A nanobody against a Modestobacter DNA topoisomerase

The surface covered by this nanobody was mostly helical, with arginines and acidic residues set among hydrophobic side chains and a long loop alongside. It belonged to the ATP-hydrolyzing DNA topoisomerase of Modestobacter sp. Leaf380.

Target sequence, possibly one domain of the protein: MVFPETEDDRSSTRRRVRQSAPSTMISPMTTPAKTRRRLEQRVYFLSALAQAGDHRAAVLGIVERSADRAAAVTGLRAQFGWEDLQARAVLSQQLEAWAQDRRADVATDLADARAALADLG

Starting nanobody: QVQLQESGGGLVQSGGSLRLSCAASRNINSFLEIGWYRQAPGNQRELVASIISGVYINYVDSVKGRFTISRDIAENTVYLQMNSLNPEDTAVYYCKGELLEGKALVDYWGKGTQVTVSS

A model of the two together, with the target as the first chain:
Amino acid sequence: MVFPETEDDRSSTRRRVRQSAPSTMISPMTTPAKTRRRLEQRVYFLSALAQAGDHRAAVLGIVERSADRAAAVTGLRAQFGWEDLQARAVLSQQLEAWAQDRRADVATDLADARAALADLG
Amino acid sequence: QVQLQESGGGLVQSGGSLRLSCAASRNINSFLEIGWYRQAPGNQRELVASIISGVYINYVDSVKGRFTISRDIAENTVYLQMNSLNPEDTAVYYCKGELLEGKALVDYWGKGTQVTVSS
Repeated sequence: MVFPETEDDRSSTRRRVRQSAPSTMISPMTTPAKTRRRLEQRVYFLSALAQAGDHRAAVLGIVERSADRAAAVTGLRAQFGWEDLQARAVLSQQLEAWAQDRRADVATDLADARAALADLG
Repeated sequence: QVQLQESGGGLVQSGGSLRLSCAASRNINSFLEIGWYRQAPGNQRELVASIISGVYINYVDSVKGRFTISRDIAENTVYLQMNSLNPEDTAVYYCKGELLEGKALVDYWGKGTQVTVSS
């Protein structure tokens, strides 16, 4: 999966995002291709976070057994089929992210991103 | 209406530290990306550090180990702790937030805060 900084490298050689005025953005719209890529990235991370929130005991158990972060990443990838960056994203959450309101927010944001992606076709 | 307000810039000696703050007018976990970009005179604006979807942290290689992005979700604030500063870090630092508004991604930028690192 290609991350946003790769797009910035390619885009920055031909286009530059200017500093906007204090309270107003000058270019609020992006291309459909960039929009699709950013929404796919959001679904990519939020789907792992939602799954982690649904399987909190399993995630905690793997982390507790792990000698270090690298071992935790390996265990999480093996258990959930996550890619490296998804597992690292799960490990980087603060524990408060498992509160009911935070898990509901993730579910809502994931649903919204999926709907927007479907609307692009 | 989304607002991003930076603070914490200034003049500092080489080897010194600064902490930048970006106060957002909404829940920072709603941003697809929120973080810091910088622009030195005569250069293009470049990524420094960002938080993707509230969880994945991305740094440009030149600041890894020296800069740390963090947040206080309750205060809707993102921070950039900058340690071991050198003159090549001199730039205007901008807070950027990217949101999904309806079907479109919209970029919001703060006004910027000057960081000047002297020898």

Numbering runs sequentially along each chain and follows no antibody scheme. All structures and binding changes were computed, and none was checked by experiment. Each mutant was made from the current lead, the best design up to that point.

1. The V55F+L105I+D107N mutant was predicted to bind less strongly than the starting design. In CDR2, F55 kept target F45 and A89 but lost L49. In CDR3, I105 retained the leucine's partners and N107 gained a backbone hydrogen bond to target S27, apparently too little compensation in the shifted pose.

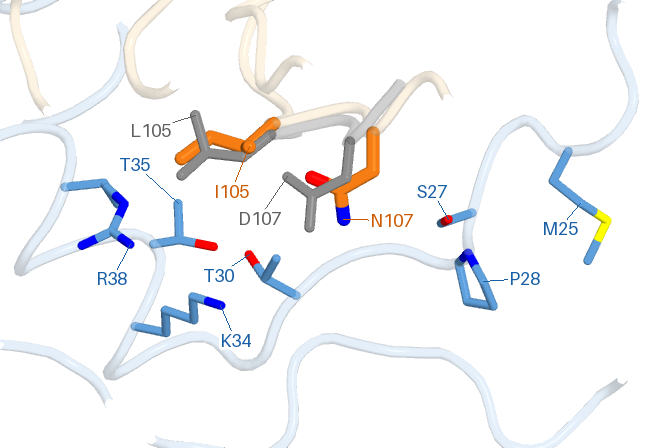
L105I+D107N near target S27, T35 and R38, with old side chains gray, new ones orange and target residues blue. Only one of the repeated predictions is pictured each time, with dashes for its possible hydrogen bonds; the text goes by what most predictions agree on, which may be fewer bonds.

2. After F31Y+N58P+L100I, the modelled interface was plausibly less stable. CDR1 residue 31 still only grazed target R42, while P58 in CDR2 met target E5. In CDR3, I100 held target L39 but no longer reached A116, suggesting that leucine spanned that gap better.

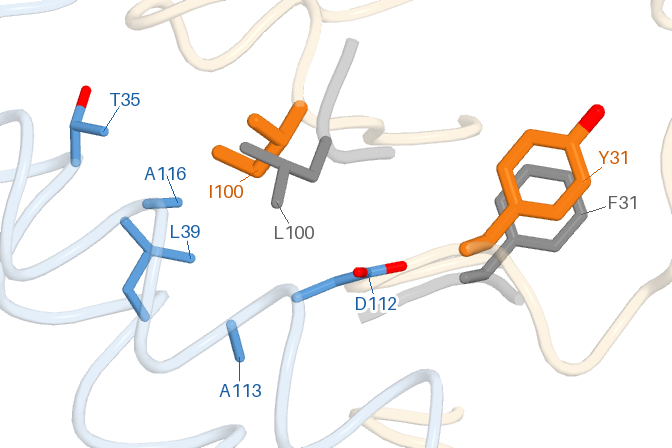
L100I+F31Y with target L39, D112 and A116.

3. D107F+Y108H was predicted to be worse than the current lead. Both CDR3 positions went from glancing contacts to hydrogen bonds with target S27, and F107 leaned on target P28 as the binder moved. These gains did not explain the decline.

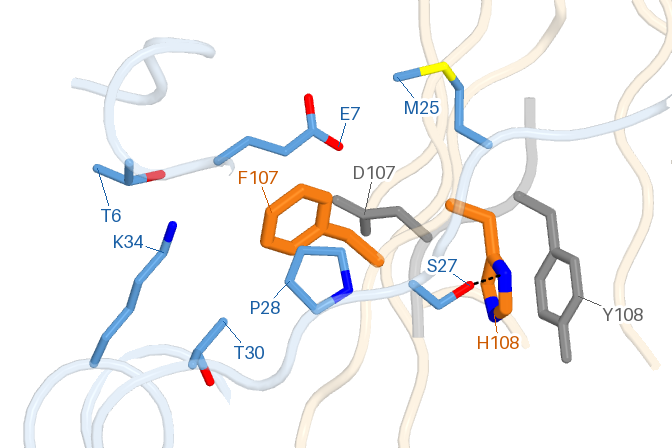
D107F+Y108H near target M25, S27 and P28.

4. The I52L mutant was expected to show stronger binding, and it became the current lead. This CDR2 side chain left target Q41 and F45 for P4, near the target's amino terminus. Why that exchange should help was unclear.

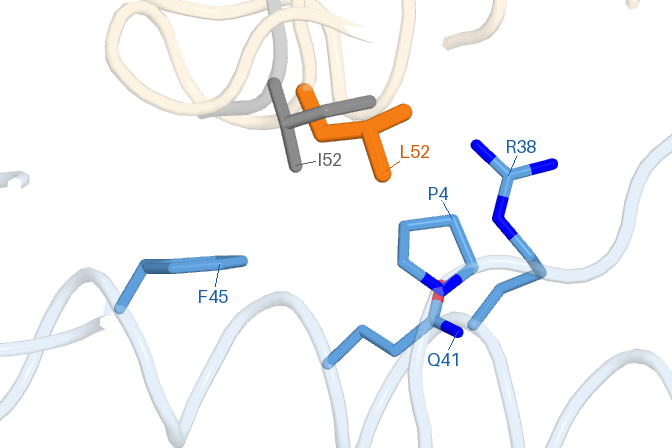
I52L with target P4, Q41 and F45.

5. L32V+L52F seemed to help predicted binding and was carried forward. The pose adjusted, and F52 left target P4 to lie against R38, Q41, R42 and F45, plausibly because an aromatic ring suits both arginines and another ring. The smaller V32 in CDR1 kept target R42 but released R38, against which binder E98 now settled.

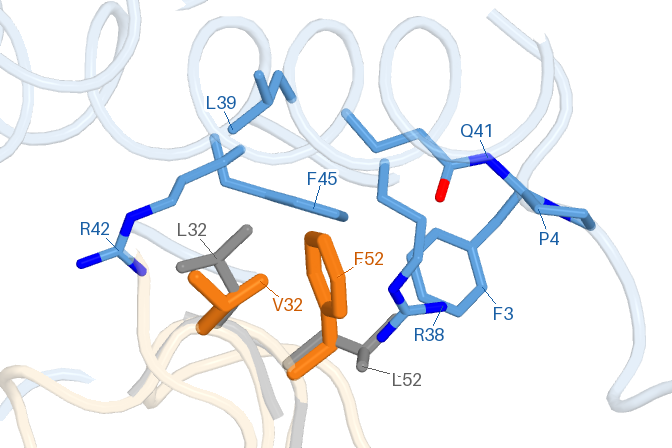
L32V+L52F among target R38, Q41, R42 and F45.

6. With F31G+Y56F, modelled association was disfavored relative to the current lead. G31 preserved the backbone hydrogen bond to target R42, and F56 in CDR2 added target Q41. However, binder F52 slid from target R38 and Q41 toward L46, and binder V32 lost target R42, which may have outweighed the gains.

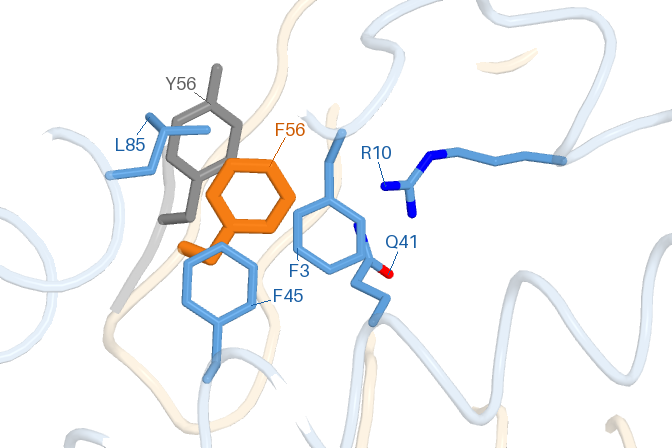
Y56F beside target Q41, F45 and L85.

7. The V32L+F52I+L100V mutant was predicted to bind less strongly. L32 regained target R38, but I52 kept only Q41 of the ring's target partners. The shorter V100 exchanged target D112 and A116 for T35, so both CDR2 and CDR3 appeared to lose reach.

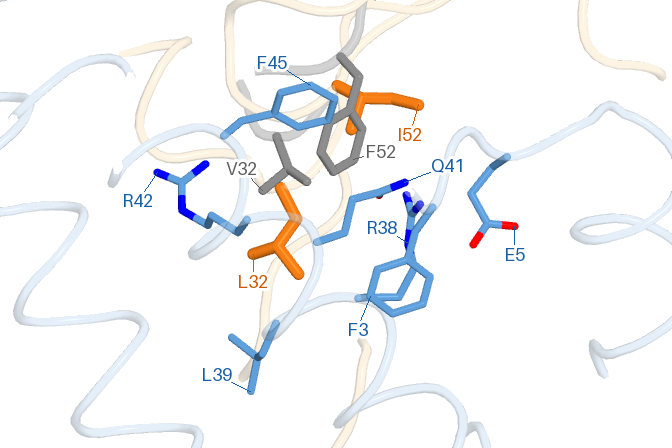
V32L+F52I near target R38, Q41 and F45.

8. After N58H, the modelled interface was plausibly about as stable as before, and the swap was not kept. The asparagine had no lasting partner, whereas histidine touched target E5 in a shifted pose. That contact seemed to be worth little.

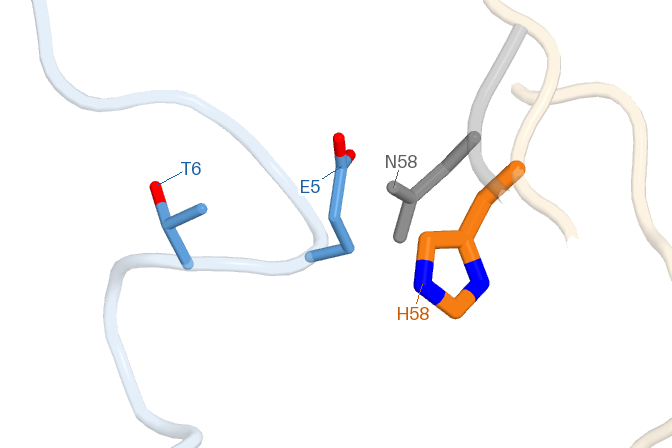
N58H beside target E5 and T6.

9. Y56K+L100Y+L105P was computed to be far worse than the current lead. The binder adopted a different pose. K56 lost the tyrosine's hydrophobic seat on target F45 and L85, Y100 traded target D112 and A116 for R42, and P105 abandoned target T35 and R38 for R14 and R15. Added charge, added bulk or a constrained backbone could each have contributed.

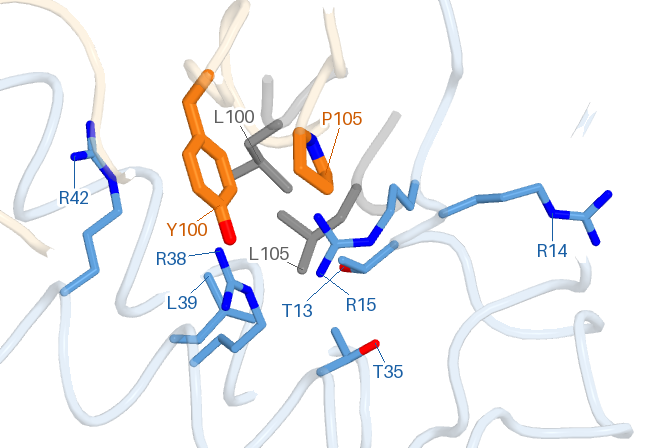
L100Y+L105P with target R14, R15, T35, R38 and L39.

10. The I28V+V32G+F52I mutant was expected to show much weaker binding than the current lead. CDR1 residue 28 had no steady partner in either form. G32 nearly lost target R42, I52 gave up target R38 and R42, and binder S53 lost its hydrogen bond to R42. A loosened hold on that arginine was a likely cause.

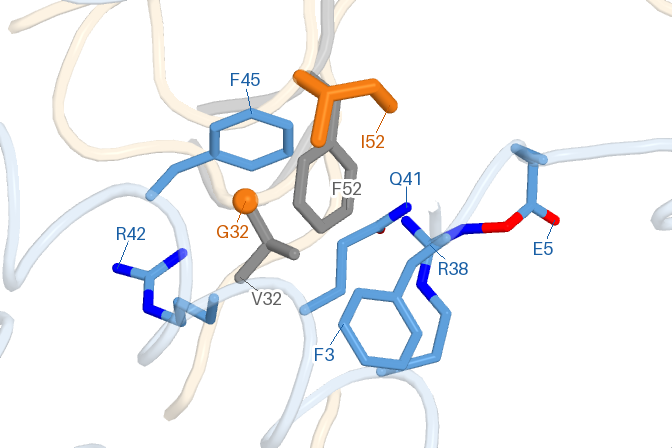
V32G+F52I near target R38, R42 and F45.

11. V32L+F52I+I57S seemed to hurt predicted binding badly. L32 again reached target R38, but I52 merely brushed target Q41 and F45, and binder E98 no longer lay against R38. CDR2 residue 57 made no steady contact before or after, so any effect of serine was probably indirect.

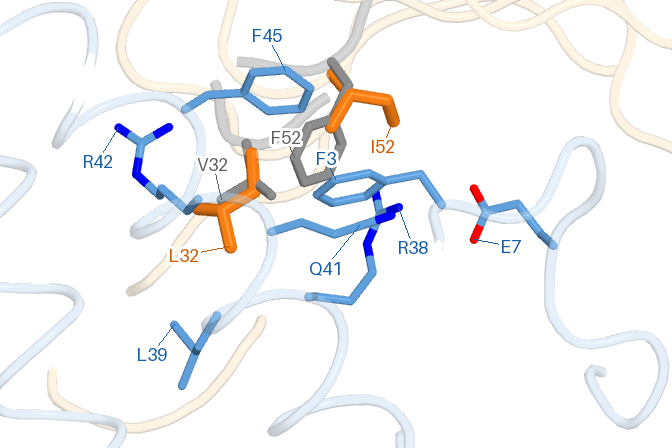
V32L+F52I with target R38, Q41, R42 and F45.

12. With F31V+V55A+Y56L, modelled association was favored, and this mutant became the current lead. V31 kept the backbone bond to target R42. A55 and L56 both stayed on target F45 while shedding L49, L85 and A89. Smaller side chains may have let the binder settle better, though no swap was tested alone. Framework L47 gained target S11, and binder K103 lost its salt bridge to target D119.

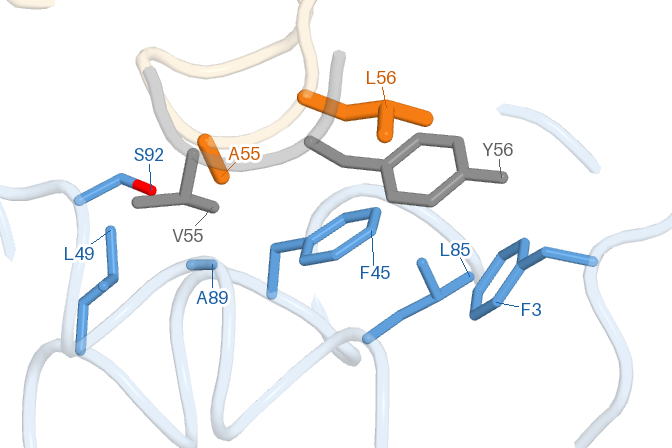
V55A+Y56L near target F45, L49, L85 and A89.

13. The prediction for F52D+K103R was far worse than for the current lead. No reliable pose emerged, so new contacts could not be read. K103 in CDR3 had rested on target A115, A116 and D119, and arginine conserved its charge. Replacing the F52 ring with a small carboxylate was the likelier problem, despite the target arginines nearby.

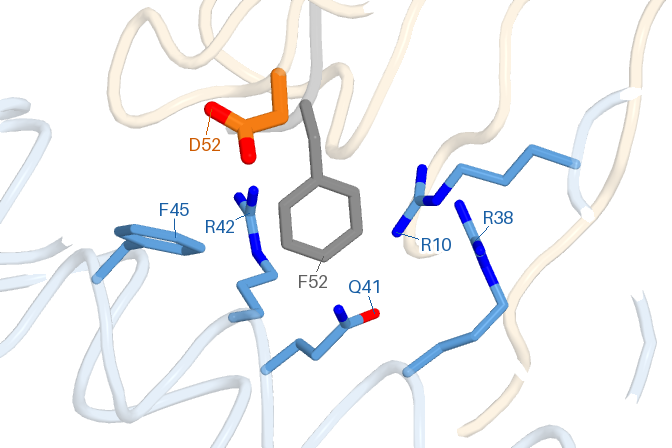
F52D laid onto the earlier design's pose, with target R38, R42 and F45.

14. The G102D mutant was expected to show binding on par with the current lead and was not retained. This CDR3 glycine had only skimmed target A116, and aspartate found no steady partner. Binder K103 recovered its salt bridge while binder L47 lost target S11, with no evident net effect.

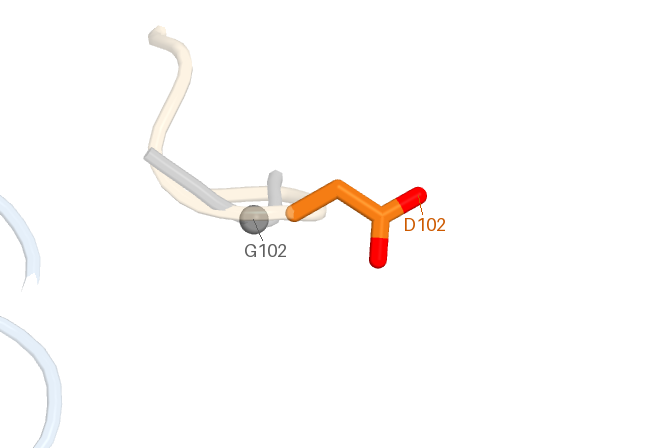
G102D, with no target residue close enough to draw.

15. F52L seemed to harm predicted binding severely. Leucine kept target Q41 and F45 but lost R38 and R42, and binder E98 no longer pressed against R38 in the altered pose. This lone swap isolated the value of phenylalanine, whose broad face apparently covered the arginines as leucine could not.

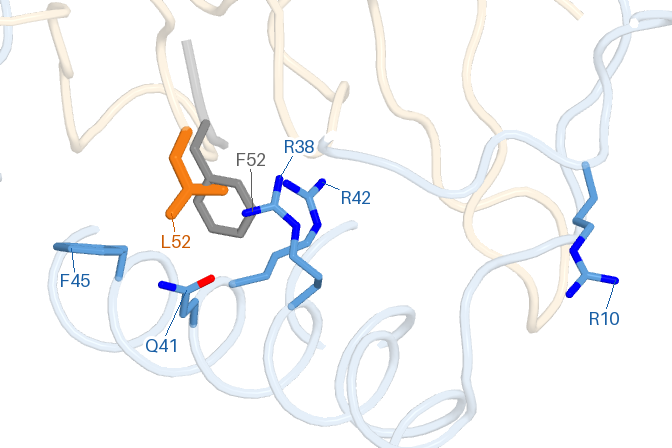
F52L among target R38, Q41, R42 and F45.

16. With V31T+F52L+S53F, modelled association was strongly disfavored. F53 in CDR2 found target F45, L46, L49 and S92, but binder residues 30, 31 and 53 all lost hydrogen bonds to target R42, and L52 made only faint contact. New hydrophobic contacts apparently could not replace the old arrangement.

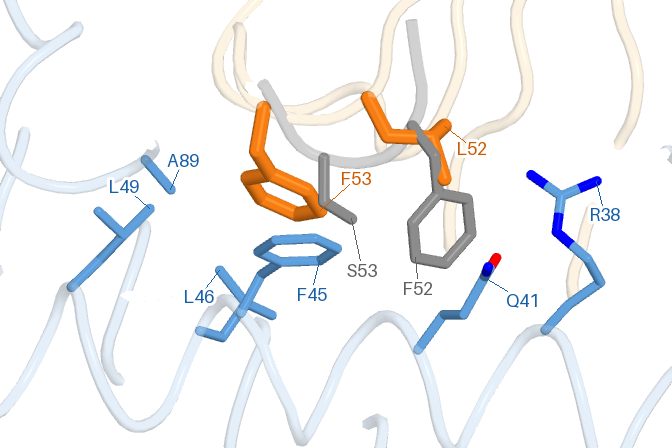
F52L+S53F near target F45, L46 and L49, with the old binder laid onto the new pose.

17. The A55M+L105F mutant was predicted to bind far less strongly. Both larger side chains kept their partners, M55 adding target A89 and F105 adding target L39. Yet the binder shifted, losing the close fit of its E98 against target R38 and its L100 against target D112. The extra bulk may have displaced more useful contacts.

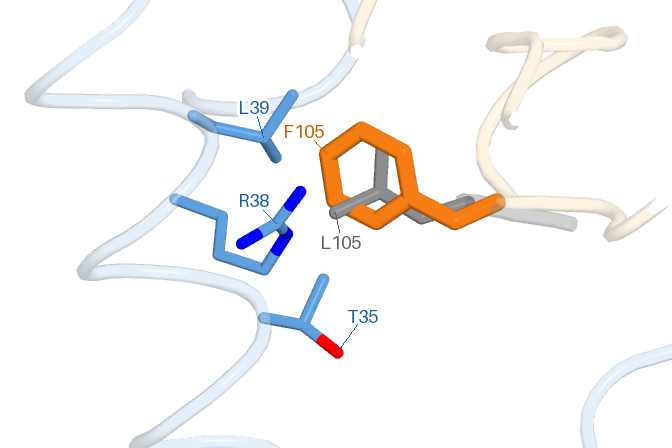
L105F beside target T35, R38 and L39.

18. After F52D+V106D+D107L, the interface was computed to be much less stable. The binder could not be placed with confidence. In the current lead, V106 had touched target I26 and D107 had paired backbones with target S27. Disturbing these may have mattered, although F52D was common to both mutants that lacked a dependable pose.

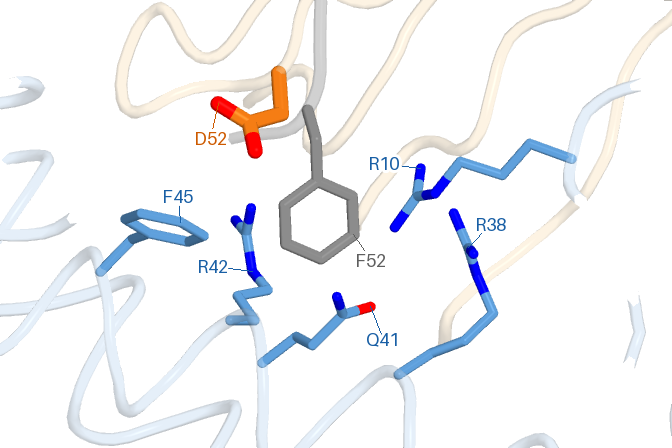
F52D superimposed on the earlier design's pose, near target R38, Q41, R42 and F45.

The best design was mutant 12, which carried F31V+L32V+I52F+V55A+Y56L relative to the starting nanobody and was predicted to bind far better than it.

Final sequence: QVQLQESGGGLVQSGGSLRLSCAASRNINSVVEIGWYRQAPGNQRELVASIFSGALINYVDSVKGRFTISRDIAENTVYLQMNSLNPEDTAVYYCKGELLEGKALVDYWGKGTQVTVSS

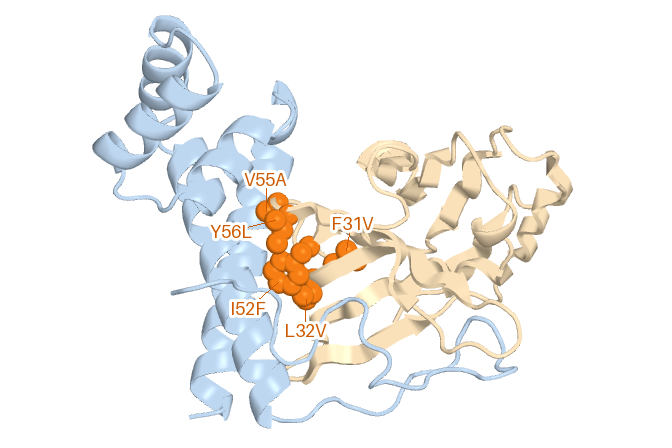
The final complex, with the target pale blue, the binder pale orange and side chains that differ from the start as orange spheres.

The predictions favored a binder centered on the target helix bearing R38, Q41, R42 and F45. Their clearest preference was phenylalanine at binder position 52, touching that whole patch. Around it, binder E33 and E98 formed salt bridges with target R38, while binder S53 and the CDR1 backbone hydrogen-bonded to target R42. Modest hydrophobic side chains were favored nearby, though only in combination: valines at 31 and 32, alanine at 55 and leucine at 56. In CDR3, the favored design retained L100 between target L39 and A116, and L105 against target T35 and R38.

The predictions argued against trading F52 for an aliphatic or acidic residue and, less directly, against bulky residues at binder positions 53, 55 and 105 or replacing L100. Extra contacts at the periphery were no sure gain, especially when the hold on target R38 and R42 loosened.